Student: The target is a RidA family protein from Actinomycetes, with this sequence: MLVIDNPSTVAAPAGAYSHVARVDVGTGTLLFLSGQIALDDDGALVGPGDMAAQATRVFELIGAILAAHGATLADVVNIRTFLTDMAQLPQYGQVRRRVFTGPPPTSTTVEVSRLFRDGALLEVEVVAAVAAS

The starting binder is a nanobody: QLQLVESGGGLVQPGGSLRLSCEASGSTIITYVMAWYRQAPGKQRELVAWITSDGTALYADSVKGRFTISRDNAKNTVYLQMNSLRPEDTAIYYCAAGDQRKRGSGFHWGKGTPVTVSS

The two are predicted to dock like this:
């Protein structure tokens, strides 16, 4: 079974894409999420200049999207992080360590010259997996 | 082992209010993400409200401004205040808990409490 949707617990996508794809594989489920940046419900940037505040908001959005499909941040198996300034990696890392307290997911972290919104310090995309009970 | 017991459901007229409670036992919920889901007859279960361990709440569009999720970690309890109820809110409401340290398990679920909004 394949479902692609936009959970109403977060603001609609800013363009022609979807927030999440659910792919049922055997008795398990894979969830592919679009990258998130730190926007509030009105599309305004949360925490200008503040990596910890932006990372916290990004993981809240990811958590809310996952929850719409019955998953949590603990179910994340792959994470890709795009930073605008690698010097801010330690501040991002402190937030991320609070999110992933068990075995960490597979990870890529890179610096990029720009994100699609001025002032966004990071964008994070994840893949999550929920096994059958 | 964590157990979740919902209460407070029932029959209510349109425009009325109900407060659902979810009492957890067997583990503290202080580090958990907590949520309310609902399932109407013939429909898939859907997320209604979600609250982080530090109290940040998010809501489905269909309930924004009418429903409020809250948590009382000292009582190991999560609430859903439902105001201005409509017939389309009729469903079985489920409490759910996500332990952020358990990979692959998703949410722990309560047994549900029925809510009927009759016109």
């Amino acid at each position: 079974m394949l479902v692609i949707d936009n959970p109403s617990t977060v603001a609609a996508p800013a363009g022609a894409y979807s927030h999440v794809a659910r792919v049922d594989v055997g008795t398990g489920t894979l969830l592919f999420l679009s990258g998130q940046i730190a926007l509030d419900d009105d599309g305004a940037l949360v925490g200008p200049g503040d990596m910890a505040a932006q990372a916290t908001r990004v993981f809240e959005l990811i958590g809310a999207i996952l929850a719409a499909h019955g998953a949590t941040l603990a179910d994340v198996v792959n994470i890709r992080t795009f930073l605008t300034d690698m010097a801010q990696l330690p501040q991002y890392g402190q937030v991320r360590r609070r999110v992933f307290t068990g075995p960490p997911p597979t990870s890529t972290t890179v610096e990029v010259s720009r994100l699609f919104r001025d002032g966004a310090l990071l964008e994070v995309e994840v893949v999550a997996a929920v096994a059958a009970s | 082992q964590l157990q979740l017991v919902e209460s407070g459901g029932g029959l209510v007229q349109p425009g009325g209010s109900l407060r659902l409670s979810c009492e957890a036992s067997g583990s503290t919920i202080i580090t958990y993400v907590m949520a309310w889901y609902r399932q109407a007859p013939g429909k898939q279960r859907e997320l209604v409200a979600w609250i982080t361990s530090d109290g940040t709440a998010l809501y489905a569009d269909s309930v924004k401004g009418r429903f409020t999720i809250s948590r009382d970690n000292a009582k190991n309890t999560v609430y859903l205040q439902m105001n201005s109820l409509r017939p389309e809110d009729t469903a079985i409401y489920y409490c759910a808990a996500g332990d952020q340290r358990k990979r692959g398990s998703g949410f722990h679920w309560g047994k549900g409490t029925p809510v009927t909004v009759s016109s």

Where do they meet?

Tutor: Mainly along the target helix bearing E60, G63, A64, A67 and A68, and the following stretch from G70 to V76. The binder's CDR2 loop lies against the helix, helped by framework residues Y37 and L47. Its CDR3 loop covers the following stretch and reaches target P103, while framework D61 meets target S8. Numbering is sequential along each chain and follows no antibody scheme. All structures and binding changes here are computed, and none is measured.

Student: What does F107L in CDR3 do?

Tutor: Computed binding goes down. Binder F107 rests against target A67, G70, A71 and T72, while the leucine variant cannot be placed with confidence. Such small residues leave a shallow surface, which a broad ring probably covers better than a branched side chain.

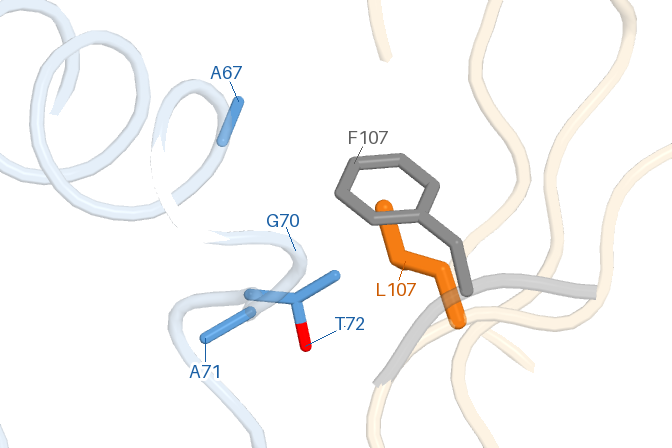
F107L beside target A67, G70, A71 and T72, with the old side chain gray, the new one orange and target residues blue. Here and below, any dashes link polar atoms that lie close in one sampled model; the text goes by what most predictions agree on, which may be fewer bonds.

Student: And D99F, in the same loop?

Tutor: It sends computed binding sharply down. Binder D99 only grazes target T72 and A74, and the variant has no reliable pose. Those light contacts don't explain the loss, though the aspartate may help shape CDR3.

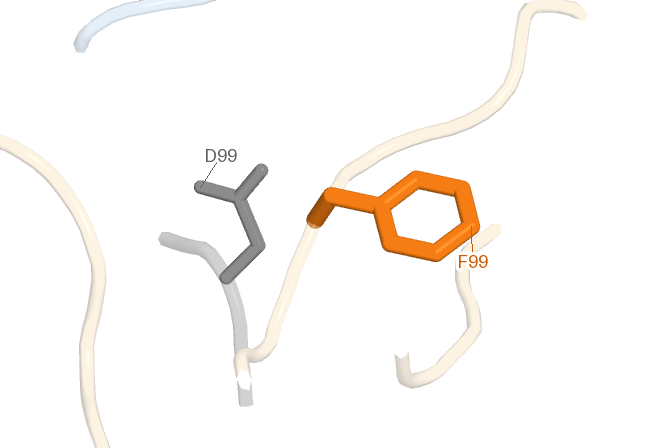
D99F, with no target residue close enough to be drawn.

Student: What about Y59K in CDR2?

Tutor: Computed binding goes down a long way. Binder Y59 sits at the edge of the site, brushing target S8 and T9. With lysine, the docking is uncertain. Perhaps the ring supports the binder's own structure in a way a flexible, charged chain cannot.

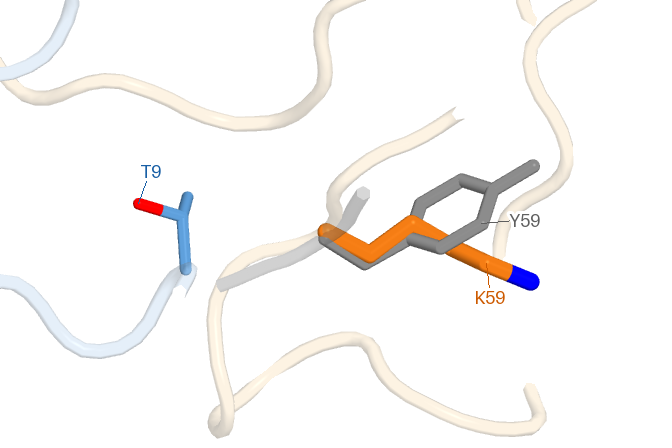
Y59K laid onto the earlier design's pose, near target T9.

Student: How does W50L/R103I fare, with a replacement in each loop?

Tutor: The pair brings computed binding down. Binder W50 spreads over target E60, G63, A64 and A67, and binder R103 hydrogen bonds to the backbone of target V76 and P103. No dependable pose emerges. Leucine offers less surface and isoleucine's side chain cannot donate hydrogen bonds, so either could be responsible.

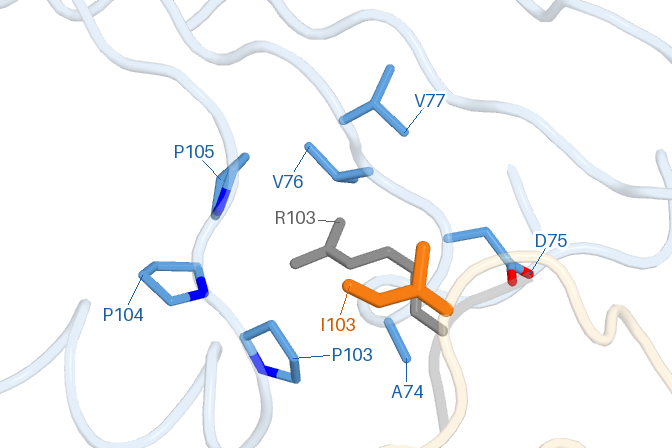
R103I near target A74 to V77 and P103 to P105.

Student: What happens with G98H in CDR3?

Tutor: Computed binding goes down. Binder G98 lies just within reach of target T72, and the histidine variant's placement is unclear. A ring may crowd this spot, or the loop may need glycine's backbone freedom.

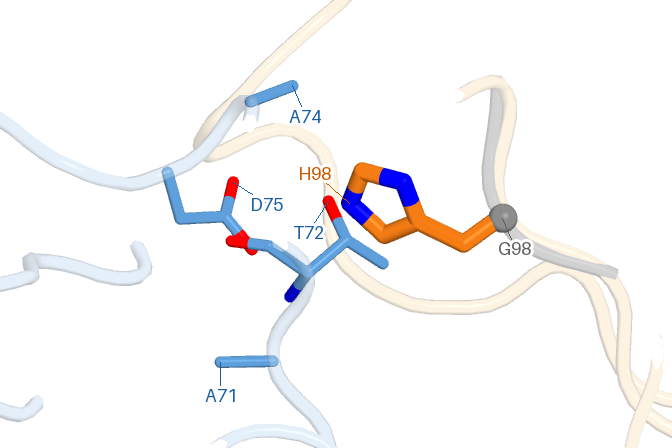
G98H laid onto the earlier design's pose, with target A71, T72, A74 and D75.

Student: And L58T/R101T?

Tutor: Here computed binding goes down steeply. In CDR2, L58 leans on target A64, while in CDR3, R101 skims target A74 and T101. The variant yields no trustworthy pose. A shorter, more polar residue at 58 might weaken packing on the helix, but the two effects cannot be separated.

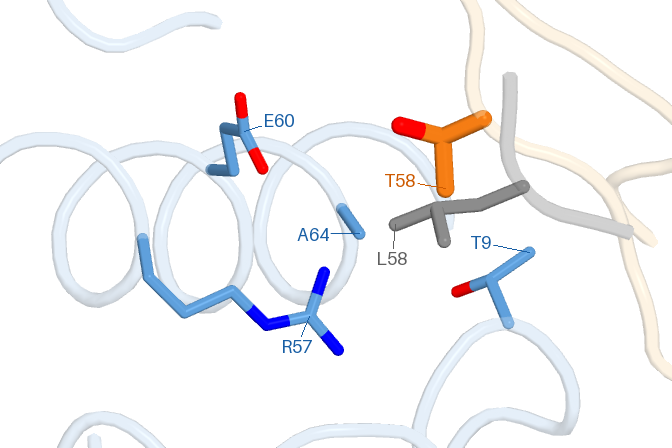
L58T among target T9, R57, E60 and A64.

Student: What does S53T/K102R give?

Tutor: Computed binding goes up, and this variant replaces the start as the current lead. Neither residue at CDR2 position 53 makes a steady target contact. In CDR3, K102 brushes target A74 and D75, and R102 only A74. Elsewhere, binder Q100 gains packing against target L73, while backbone hydrogen bonds from binder G104 to target A131 and binder S105 to target D75 disappear. CDR3 may settle differently, but neither replacement can be credited alone.

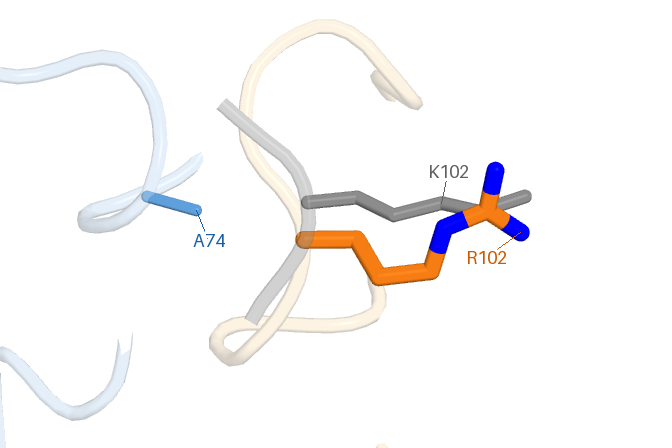
K102R next to target A74.

Student: Carrying those two forward, what about D99K/R102E?

Tutor: Against the current lead, computed binding goes far down. Binder D99 and R102 both lightly touch target A74, with D99 also near target T72. Reversing both charges leaves no convincing pose. Neither had a salt bridge to the target, so the cause may lie within CDR3.

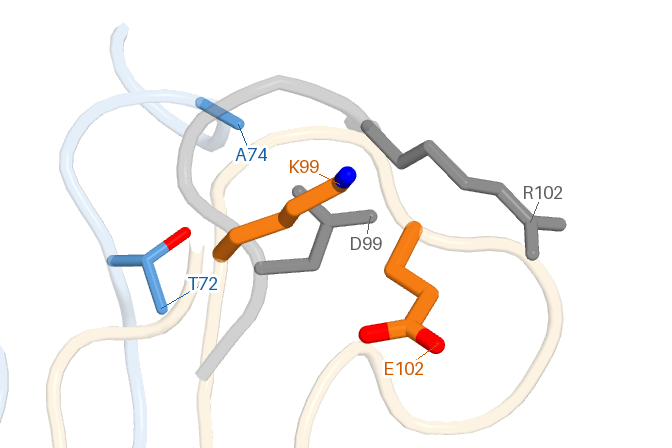
D99K/R102E laid onto the earlier design's pose, near target T72 and A74.

Student: How about Q100L/F107V, both in CDR3?

Tutor: That takes computed binding down heavily. The lead sets Q100 against target L73 and F107 on the shallow patch around target G70, and the variant's contacts are uncertain. Losing the ring plausibly hurts, as with F107L, although Q100L may contribute.

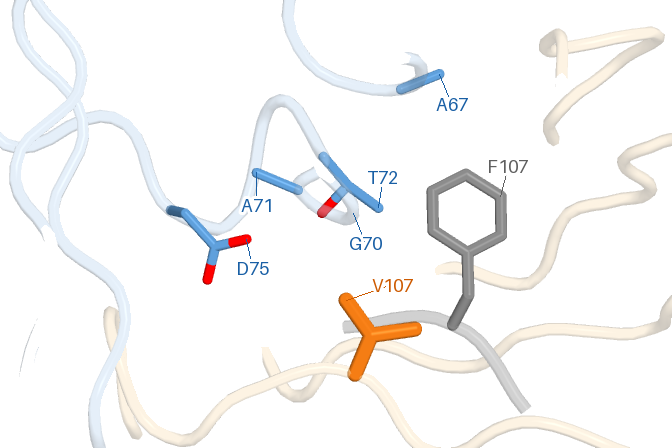
F107V with target A67, G70, A71, T72 and D75.

Student: And T52S/Q100P?

Tutor: Computed binding goes down by a wide margin. In CDR2, T52 only grazes target E60, whereas binder Q100 rests on target L73. The variant cannot be docked reliably. Proline restricts the backbone and could distort CDR3, but this pair alone cannot assign the blame.

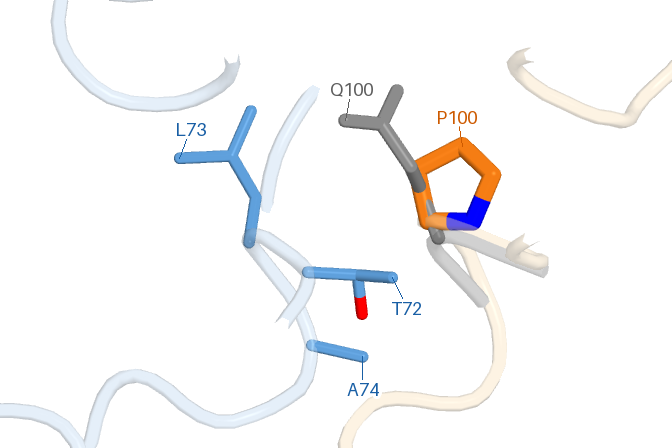
Q100P laid onto the earlier design's pose, beside target T72, L73 and A74.

Student: What does R103K do?

Tutor: It moves computed binding down. In the lead, R103 lies against target A74 and hydrogen bonds to the backbone of target P103. Lysine bonds to the backbone of target A74, V76 and P103 and packs against that proline. The bonds from binder G104 to target A131 and binder S105 to target D75 return, but binder Q100 leaves target L73. That packing, or the loop shape behind it, may matter more than added hydrogen bonds.

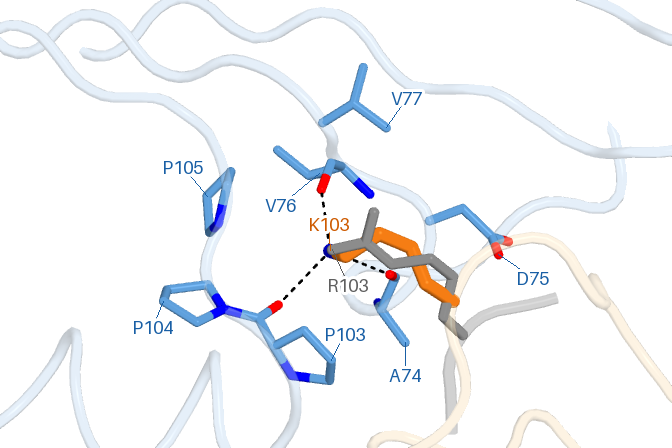
R103K beside target A74 to V77 and P103 to P105.

Student: What about D54N/Y59A in CDR2?

Tutor: Computed binding goes down. Binder D54 sits near the like charge of target E60, and asparagine removes that repulsion without forming a steady contact. Binder A59, like the tyrosine, skims target S8 and T9. CDR3 gains backbone hydrogen bonds to target D75 and A131, but binder D61 loses its bond to target S8, and Q100 its packing on target L73. Those losses may outweigh any charge relief.

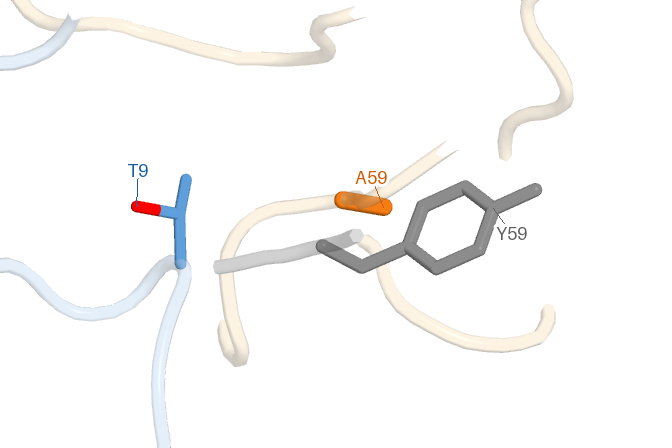
Y59A near target T9.

Student: How does Q100F/R101L compare?

Tutor: With these, computed binding goes down markedly. The lead's Q100 meets target L73, and its R101 is at the fringe, by target A74 and T101. The variant has no well-defined pose. Adjacent hydrophobic residues may suit this probably exposed part of CDR3 poorly.

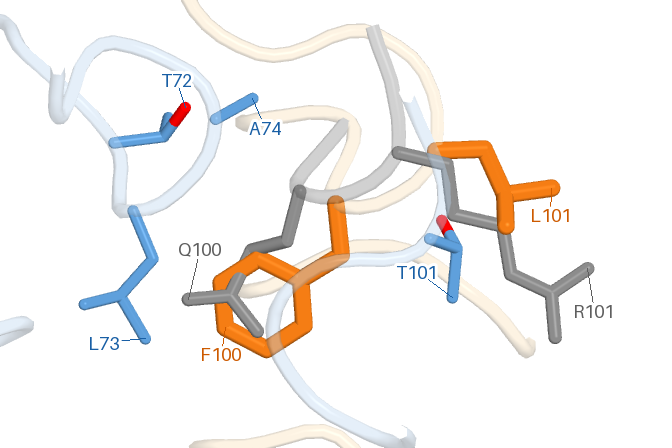
Q100F/R101L laid onto the earlier design's pose, with target T72, L73, A74 and T101.

Student: And L58R/G106L?

Tutor: Computed binding goes down. Binder R58 trades leucine's packing on target A64 for salt bridges with target D41 and E60, a hydrogen bond to the T9 backbone and contact with V10. However, it also approaches the positive target R57. Binder G106 grazes target G70 and T72, whereas L106 holds no steady contact. Binder T56 loses its hydrogen bond to target E60, and F107 slips off target A67. The new salt bridges apparently don't repay these costs.

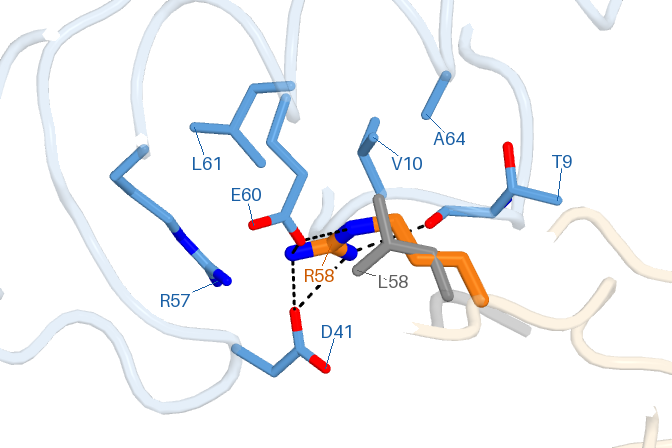
L58R among target T9, V10, D41, R57, E60 and A64.

Student: What comes of T56S/R103T?

Tutor: Computed binding goes down substantially. Binder T56 both packs and hydrogen bonds with target E60, and R103 reaches the backbone of target P103. No credible pose shows the new contacts. Serine keeps a hydroxyl, while threonine lacks arginine's reach and charge, so I suspect position 103 more, without proof.

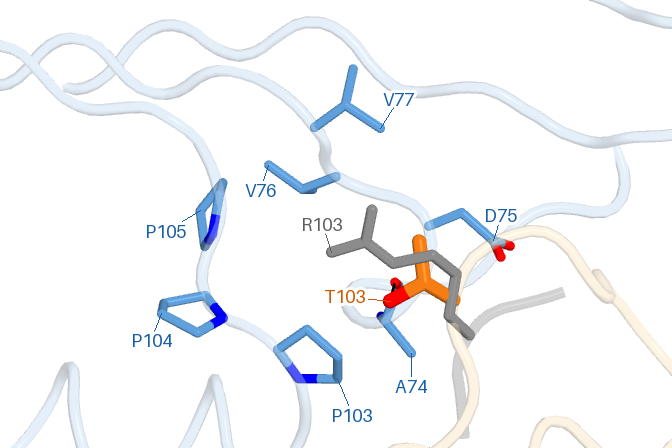
R103T with target A74 to V77 and P103 to P105.

Student: What about T52S by itself?

Tutor: Computed binding goes up, so T52S joins the current lead. Serine, like threonine, only brushes target E60. Binder L58 gains packing on target T9, while W50 loses it on target A67. Removing a methyl group may let CDR2 settle differently, though the contacts give no clear reason. This also points to proline as the problem in T52S/Q100P.

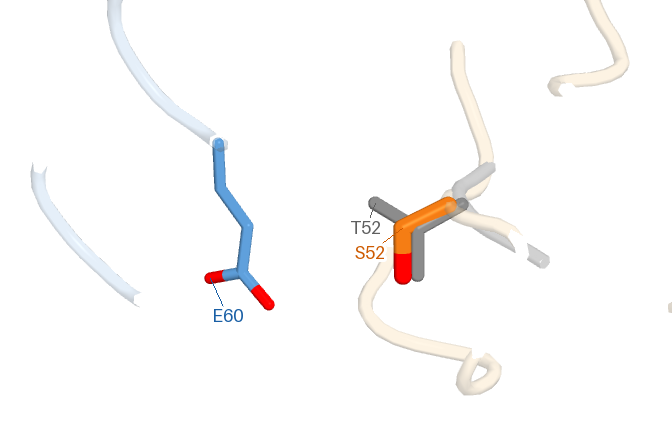
T52S beside target E60.

Student: On that lead, what does D99R/G104R do?

Tutor: It drives computed binding far down. Binder D99 lightly touches target T72 and A74, and the G104 backbone hydrogen bonds to target D75. The variant's position on the target is unresolved. Two more arginines could crowd an already positive loop, and every variant replacing D99 fares much worse.

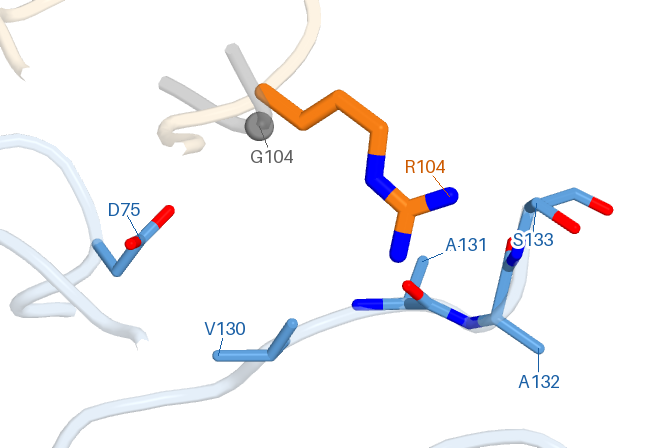
G104R laid onto the earlier design's pose, near target D75 and V130 to S133.

Student: Which design ranks highest overall?

Tutor: The one carrying T52S/S53T/K102R: QLQLVESGGGLVQPGGSLRLSCEASGSTIITYVMAWYRQAPGKQRELVAWISTDGTALYADSVKGRFTISRDNAKNTVYLQMNSLRPEDTAIYYCAAGDQRRRGSGFHWGKGTPVTVSS

Its computed binding is far above the start's, and its predicted interface is moderately confident.

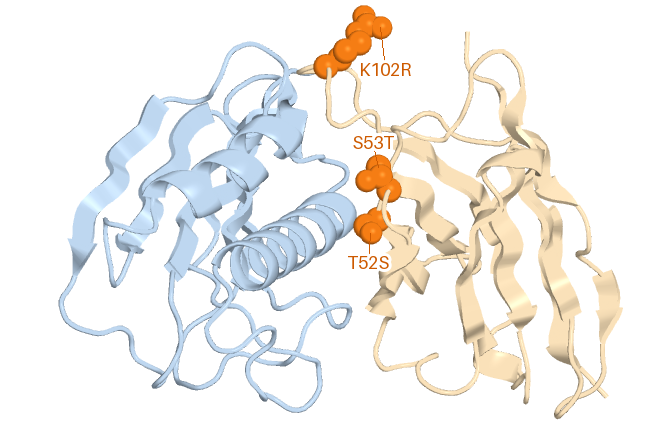
The whole final complex, with the target pale blue, the binder pale orange and side chains that differ from the start as orange spheres.

Student: So what does this target want from a binder?

Tutor: The predictions favor broad hydrophobic side chains over its small residues: binder W50 and L47 on the helix, and an aromatic F107 around target G70. Polar groups anchor that packing, with binder Y37 bonding to the backbone of target A67, T56 to target E60, and the D61 backbone to target S8. Binder L58 adds packing on target T9.

In CDR3, they favor Q100 against target L73, arginine at 103 reaching the target backbone, and glycine at 104 beside target D75, although several of these positions are only varied in pairs. The gains come from conservative replacements at the margins of the site.

They argue against shrinking F107, replacing R103 even with lysine, adding bulk at the CDR3 glycines, or putting proline at 100. They also favor keeping binder D99 and Y59 despite their light contacts, and preserving existing packing over simply adding hydrogen bonds or salt bridges.